# A nanobody against an anti-anti-sigma factor from Allokutzneria albata

The target, the anti-anti-sigma factor: MIRLPLSGVLNMASAPEVLRRVHRAVASAPRGTCVVLDLDDVVLLAAAGLTTLVAARQFGRAVGVPVRFVCTQPRLVKLIRQCGLEDELPVHHDAPTAVRGLPPAPRSPQ

The starting binder, a nanobody (VHH): QVQLVESGGGVVQAGGSLRLSCAASGSLSDLSVLAWYRQAPGNVRRLVAAISVEDGSTNYEDSVRGRFTISRDNAENTVSLQMNSLKPEDTAIYYCNVIRLDLEGFGLYQSWGQGTQVTVSS

Predicted structure:
Amino acid sequence: MIRLPLSGVLNMASAPEVLRRVHRAVASAPRGTCVVLDLDDVVLLAAAGLTTLVAARQFGRAVGVPVRFVCTQPRLVKLIRQCGLEDELPVHHDAPTAVRGLPPAPRSPQ
Amino acid sequence: QVQLVESGGGVVQAGGSLRLSCAASGSLSDLSVLAWYRQAPGNVRRLVAAISVEDGSTNYEDSVRGRFTISRDNAENTVSLQMNSLKPEDTAIYYCNVIRLDLEGFGLYQSWGQGTQVTVSS
């Protein structure tokens, strides 16, 4: 996997650099590699930051490189849920879970 | 904004070769990826190969690695798919696609060609 730690404020000002980092990681990823965006050092996730994360995942899906998310901050996980983005931004507790692509919320019945 | 025109499809015997071509009209940003997808009957459209405009990095589906080659000609603004050692399971409609991250709206842009049929007979 390729891990991209994000930090600070994800907003309109920081979004272009995040998208450039994602583009380079995804476009150069070896076959069978996923890209993991690590949100644990993110202080603030603004609306443009959420849009950026959605675009990053959609880009990875389109080029055949899975993009996954890691976050243990309950505040950010709750924010994503309250914005109705749980399905578009599935957030995992740790990198091993994110690499396997297991859903972070309701699973198929066992 | 970007228009795509595919050519080069047809009928070929197993073991044969075809070269697909896609002309892109309009400007491509460095954050663009050009790709070929295919859709076999009864299946969803799946990525076959992709090439980055920025640095020419390539990515292939496992079943075509070593047999298919994606390449780009900047002077003619075209992307090509050289398909060698074709198998009946390669039979599909092949689509050219441009994929771009929008740095102003922070969204994803995709544009599709019309598709070209490739049929591999046994």

The site is mostly helical. In the starting complex, binder I99, L101, L103, F106 and L108, all in CDR3, cover a largely nonpolar surface that includes target L19, A55 and F59. CDR1 meets target H23, F59 and V63, while CDR2 and the framework add polar contacts with target R24, R31 and the backbone of A62 and V63. Numbering is sequential along each chain and follows no antibody scheme.

All structures and binding effects here are a prediction model's presumably reasonable guesses, and none is measured. Each mutant is made from, and compared with, the best design so far, called the template.

## CDR3 and the helix bearing target L19 and H23

L31A + F106Y is predicted to be very harmful. In the template, binder L31 lies against target H23, and binder F106 sits among target M12, A15, P16, L19 and A48. The mutant cannot be placed reliably on the target. Alanine may lack reach, or tyrosine's hydroxyl may be awkward in nonpolar surroundings, but the effects cannot be separated.

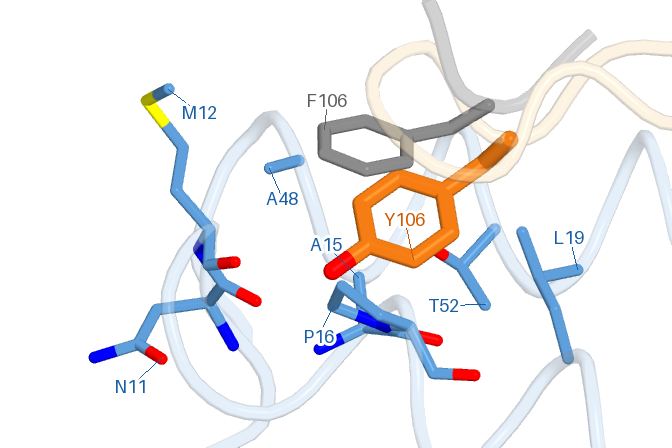
F106Y laid onto the template's pose, with the old side chain gray, the new one orange, and target residues including M12, P16 and L19 blue. Only one of the repeated predictions is pictured each time, with dashes for its possible hydrogen bonds; some don't hold up in repeat predictions, and the text doesn't count them.

With F106P alone, predicted affinity falls. The swap removes the aromatic ring from that same patch, and no dependable pose shows where the proline goes. Lost nonpolar surface or a changed loop shape could be responsible.

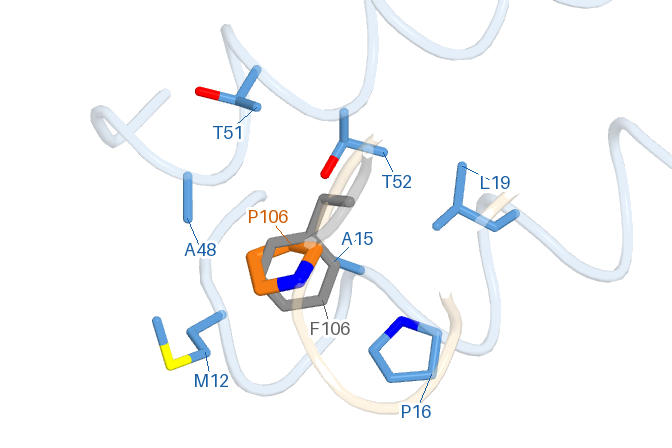
F106P among target M12, A15, L19, T51 and T52.

S32A + L103E is computed to be strongly unfavorable. Binder S32 only grazes target H23, whereas binder L103 rests on target L19 and R20. The new contacts are uncertain. Glutamate might in principle pair with the arginine, but a charge beside the target's leucine may cost more than that would return.

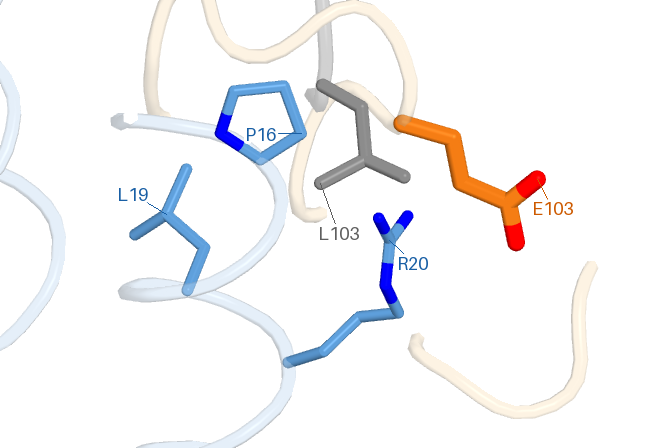
L103E beside target P16, L19 and R20.

I99Y + L101F is predicted to bind far more weakly. Binder I99 fits against target F59, A62 and V63, and binder L101 spans target L19, H23, A55 and F59. No convincing complex emerges, perhaps because two added rings crowd a closely fitted surface.

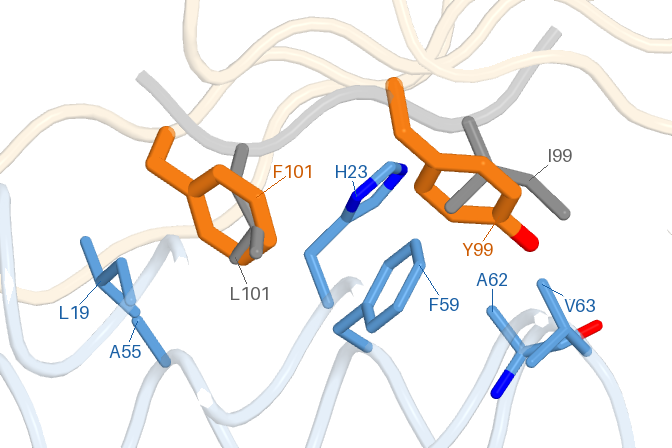
I99Y + L101F with target L19, H23, F59 and V63.

Predicted affinity drops sharply with L103N + F106V. Both original side chains cover target L19, and their replacements cannot be located with confidence. One swap adds polarity and the other removes bulk, so either could weaken that nonpolar cover.

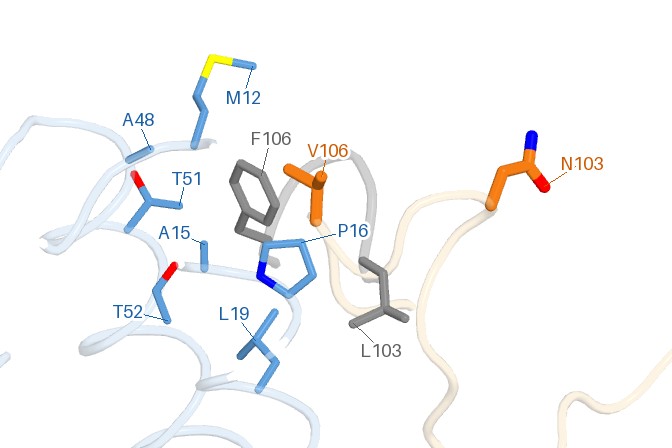
L103N + F106V laid onto the template's pose, near target M12, P16, L19 and A48.

## The CDR1 and CDR2 rim, and the surface around target F59

S52A + E54L is predicted to be highly damaging. Binder S52 brushes target H23 and A27, while binder E54 forms a salt bridge with target R24. Leucine cannot make such a polar link, a plausible cause, although the mutant's pose is unresolved and S52A may contribute.

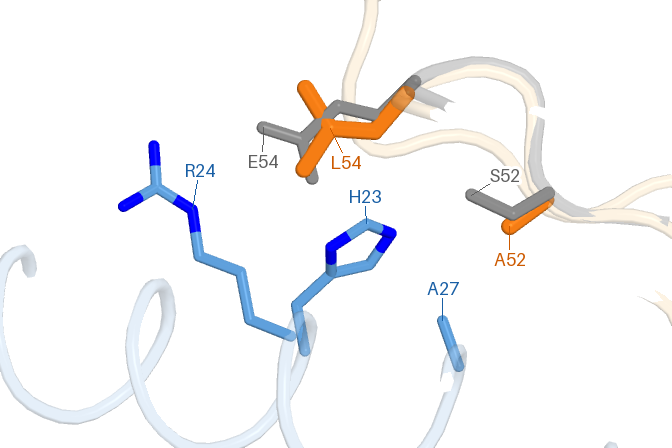
S52A + E54L laid onto the template's pose, beside target H23, R24 and A27.

I99M is computed to be very unfavorable. The template's contacts with target F59, A62 and V63 give way to an uncertain arrangement. Since methionine is also nonpolar, the result suggests that isoleucine's compact, branched shape matters here.

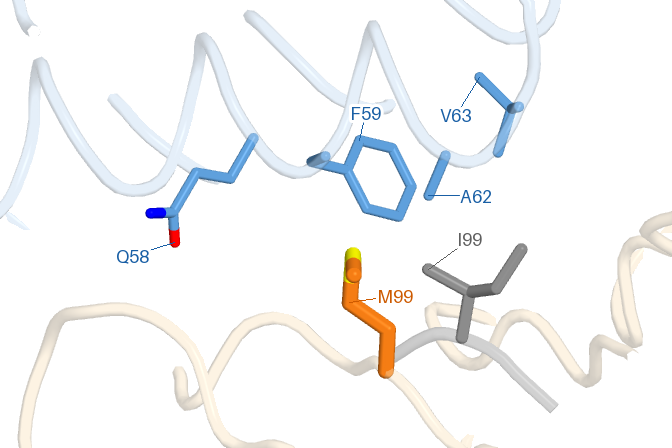
I99M with target Q58, F59, A62 and V63.

For D30S + L31V, much weaker binding is predicted. Binder D30 skims target H23 and binder L31 leans on it, but the mutant has no reliable placement. Valine may be too short to keep the contact, though losing the aspartate could also matter.

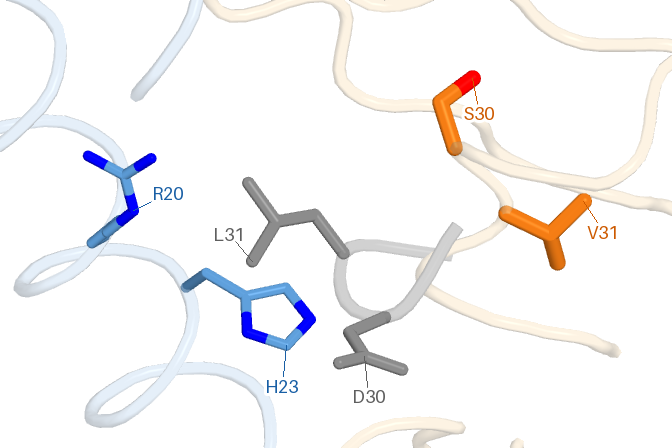
D30S + L31V laid onto the template's pose, near target R20 and H23.

D55S is predicted to be helpful. Binder D55 has no consistent partner, and the serine makes only a glancing contact with target A27. So small a contact hardly explains the gain; removing an unpaired charge at the rim may help. This mutant becomes the template.

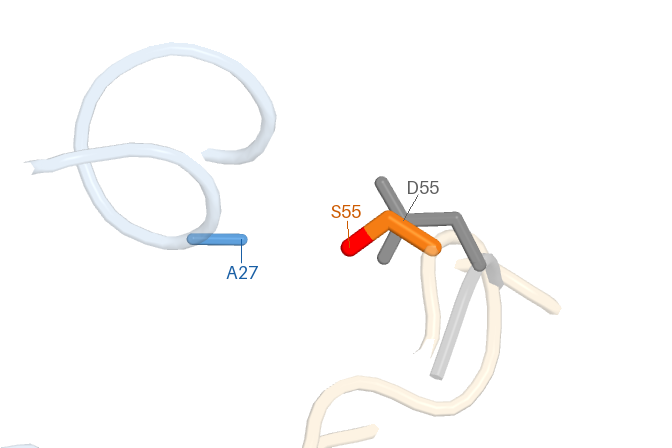
D55S beside target A27.

## CDR3 between target M12, L19 and A55

L101F is predicted to be severely damaging. Leucine bridges target L19 and H23 on one helix and A55 and F59 on another, whereas phenylalanine yields no trustworthy pose. This swap is thus costly even without I99Y, probably because the ring fits that space poorly.

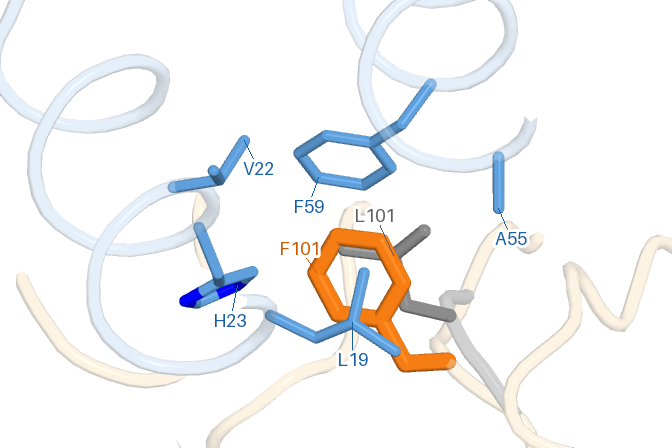
L101F among target L19, V22, H23, A55 and F59.

With L101D + G107E, predicted affinity falls steeply. Binder L101 occupies its nonpolar seat in the template, and binder G107 just reaches target A55. Where the two carboxylates settle is unclear, but burying either would probably be expensive.

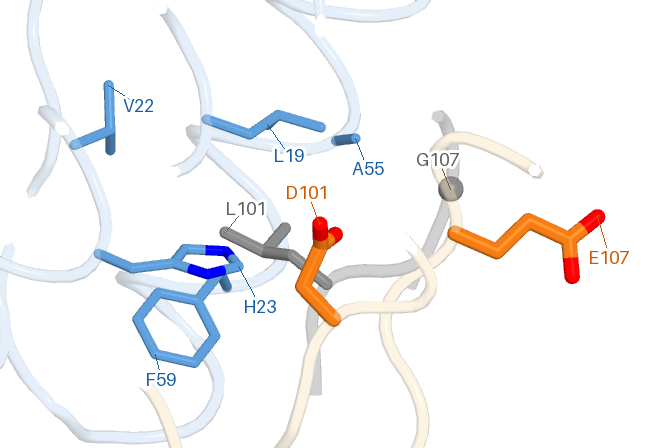
L101D + G107E with target L19, H23, A55 and F59.

L101R is computed to be strongly unfavorable. No well-defined contacts replace those of leucine with target L19, H23, A55 and F59. Arginine's length and charge both seem ill suited to this position.

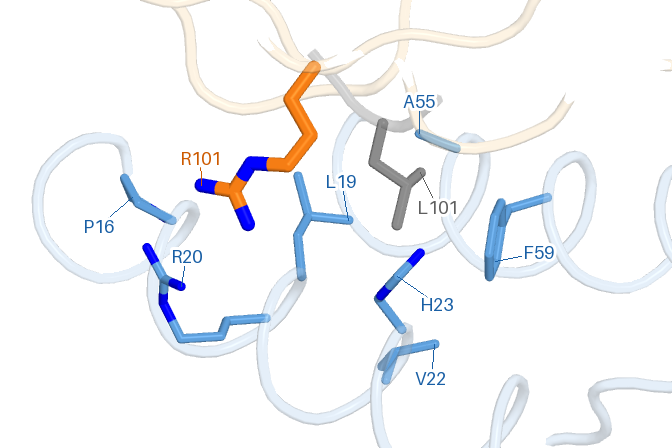
L101R near target L19, R20, H23, A55 and F59.

L31N + L101F is predicted to bind much more weakly. Both binder leucines touch target H23, and without them the docking is uncertain. L101F alone already carries a large penalty, so this shows only that L31N does not rescue it.

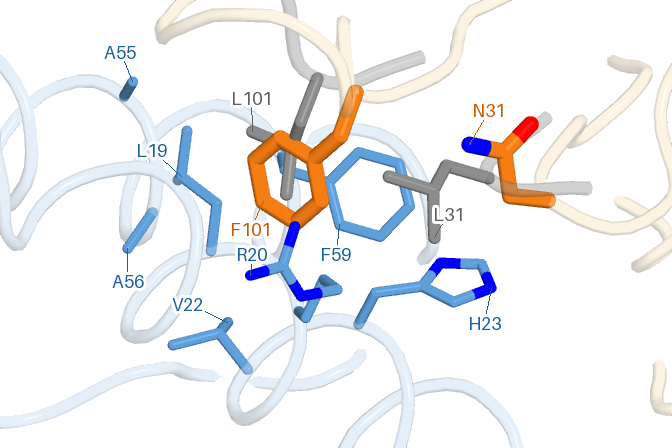
L31N + L101F with target L19, H23, A55 and F59.

F106P + G107R is predicted to bind much more tightly. Proline keeps the phenylalanine's contacts with target M12 and A15, and exchanges target P16, L19 and A48 for T51 and T52. Binder R107, like the glycine, only brushes target A55. Elsewhere, binder E54 trades its salt bridge with target R24 for a hydrogen bond to target H23.

F106P alone is computed to be unfavorable in the starting design, so context matters. Replacing a flexible glycine beside the proline may settle the loop into a better-fitting shape. However, G107R is never tested alone and S55 is now present too, so no single swap earns the credit. Both swaps join D55S in the template.

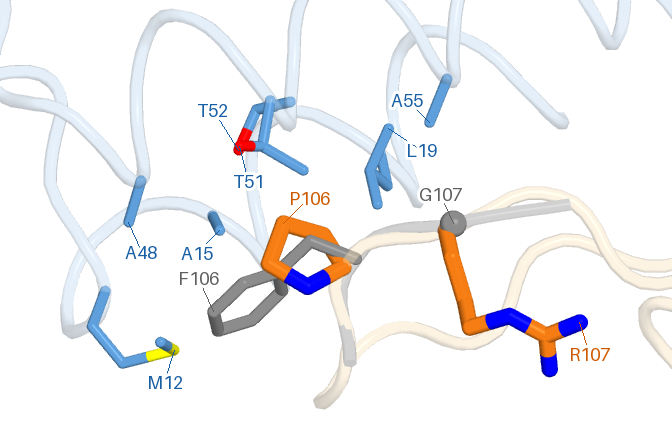
F106P + G107R among target M12, A15, T51, T52 and A55.

## The flanks of CDR3 against target Q58 and F59

E104R + L108V is predicted to be very harmful. Binder position 104 grazes target M12 with either side chain. Valine retains the leucine's contacts with target Q58 and F59 and adds A55, but binder L101 loses target A55 and binder I99 loses target V63. Binder P106 also shifts from target M12 to L19, and binder E54 settles against target H23. The loosening around binder I99 and L101 may outweigh these new contacts.

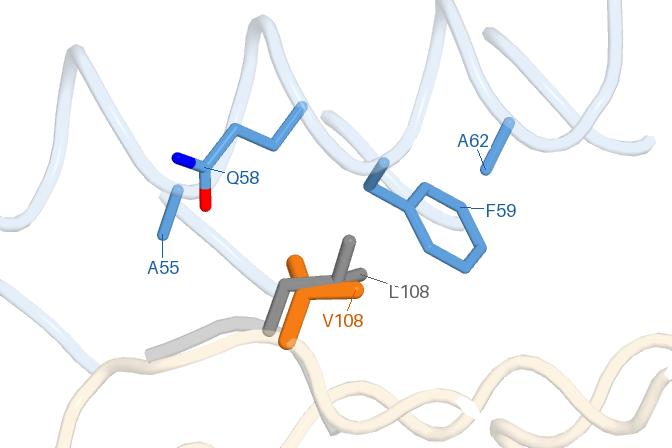
L108V beside target A55, Q58, F59 and A62.

A large fall in affinity is predicted for I99F. Isoleucine's fit against target F59, A62 and V63 has no reliable counterpart in the mutant. As with methionine, nonpolar character appears insufficient when size and shape change.

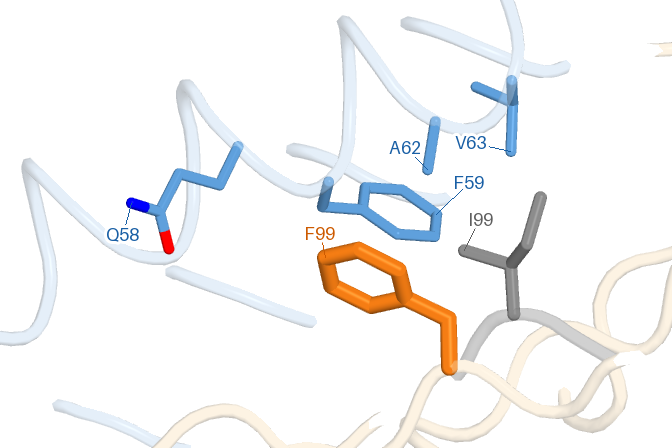
I99F with target Q58, F59, A62 and V63.

L108V alone is computed to be highly unfavorable. Valine again touches target A55 as well as Q58 and F59, and binder L101 again loses target A55. The penalty therefore does not require E104R. A shorter side chain that branches next to the backbone may shift the loop and disturb its neighbor's fit.

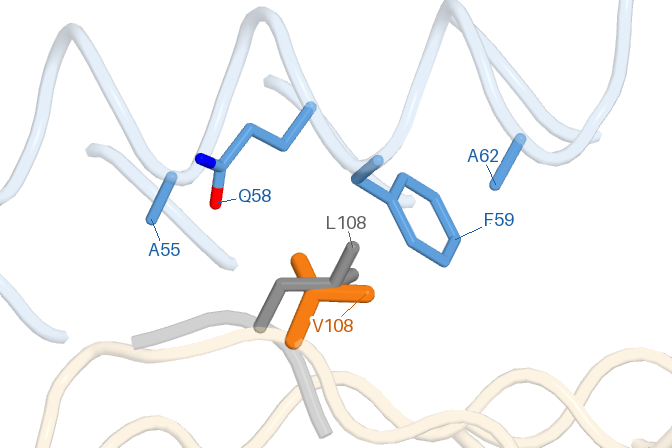
L108V with target A55, Q58, F59 and A62.

## The interface as a whole

The best design carries D55S + F106P + G107R. It is predicted to bind much more tightly than the starting nanobody, with moderate confidence in the modelled interface.

Its sequence: QVQLVESGGGVVQAGGSLRLSCAASGSLSDLSVLAWYRQAPGNVRRLVAAISVESGSTNYEDSVRGRFTISRDNAENTVSLQMNSLKPEDTAIYYCNVIRLDLEGPRLYQSWGQGTQVTVSS

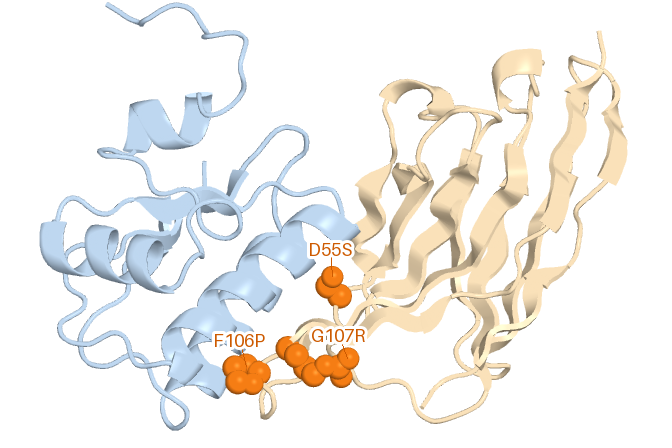
The whole final complex, with the target pale blue, the binder pale orange, and side chains that differ from the start as orange spheres.

The predictions favor an aliphatic core in CDR3: isoleucine at binder position 99 and leucines at 101, 103 and 108, together covering target L19, A55, F59 and their neighbors. Single swaps support these choices at 99, 101 and 108. The evidence for binder L103, and for binder L31 against target H23, comes only from paired swaps.

Around this core, they favor binder P106 together with R107, and serine over aspartate at binder position 55. Binder E54 keeps a polar contact in both the starting and final designs. Other contacts persist but are untested, including hydrogen bonds from binder Y37 and N59 to the target backbone, and a salt bridge from binder D62 to target R31.

In the binder, the predictions argue against aromatic rings at 99 or 101, methionine at 99, valine at 108, charge at 101 and, less certainly, polar side chains at 103. This target appears to want nonpolar side chains of closely matched shape, since even conservative swaps in the core are computed to be costly.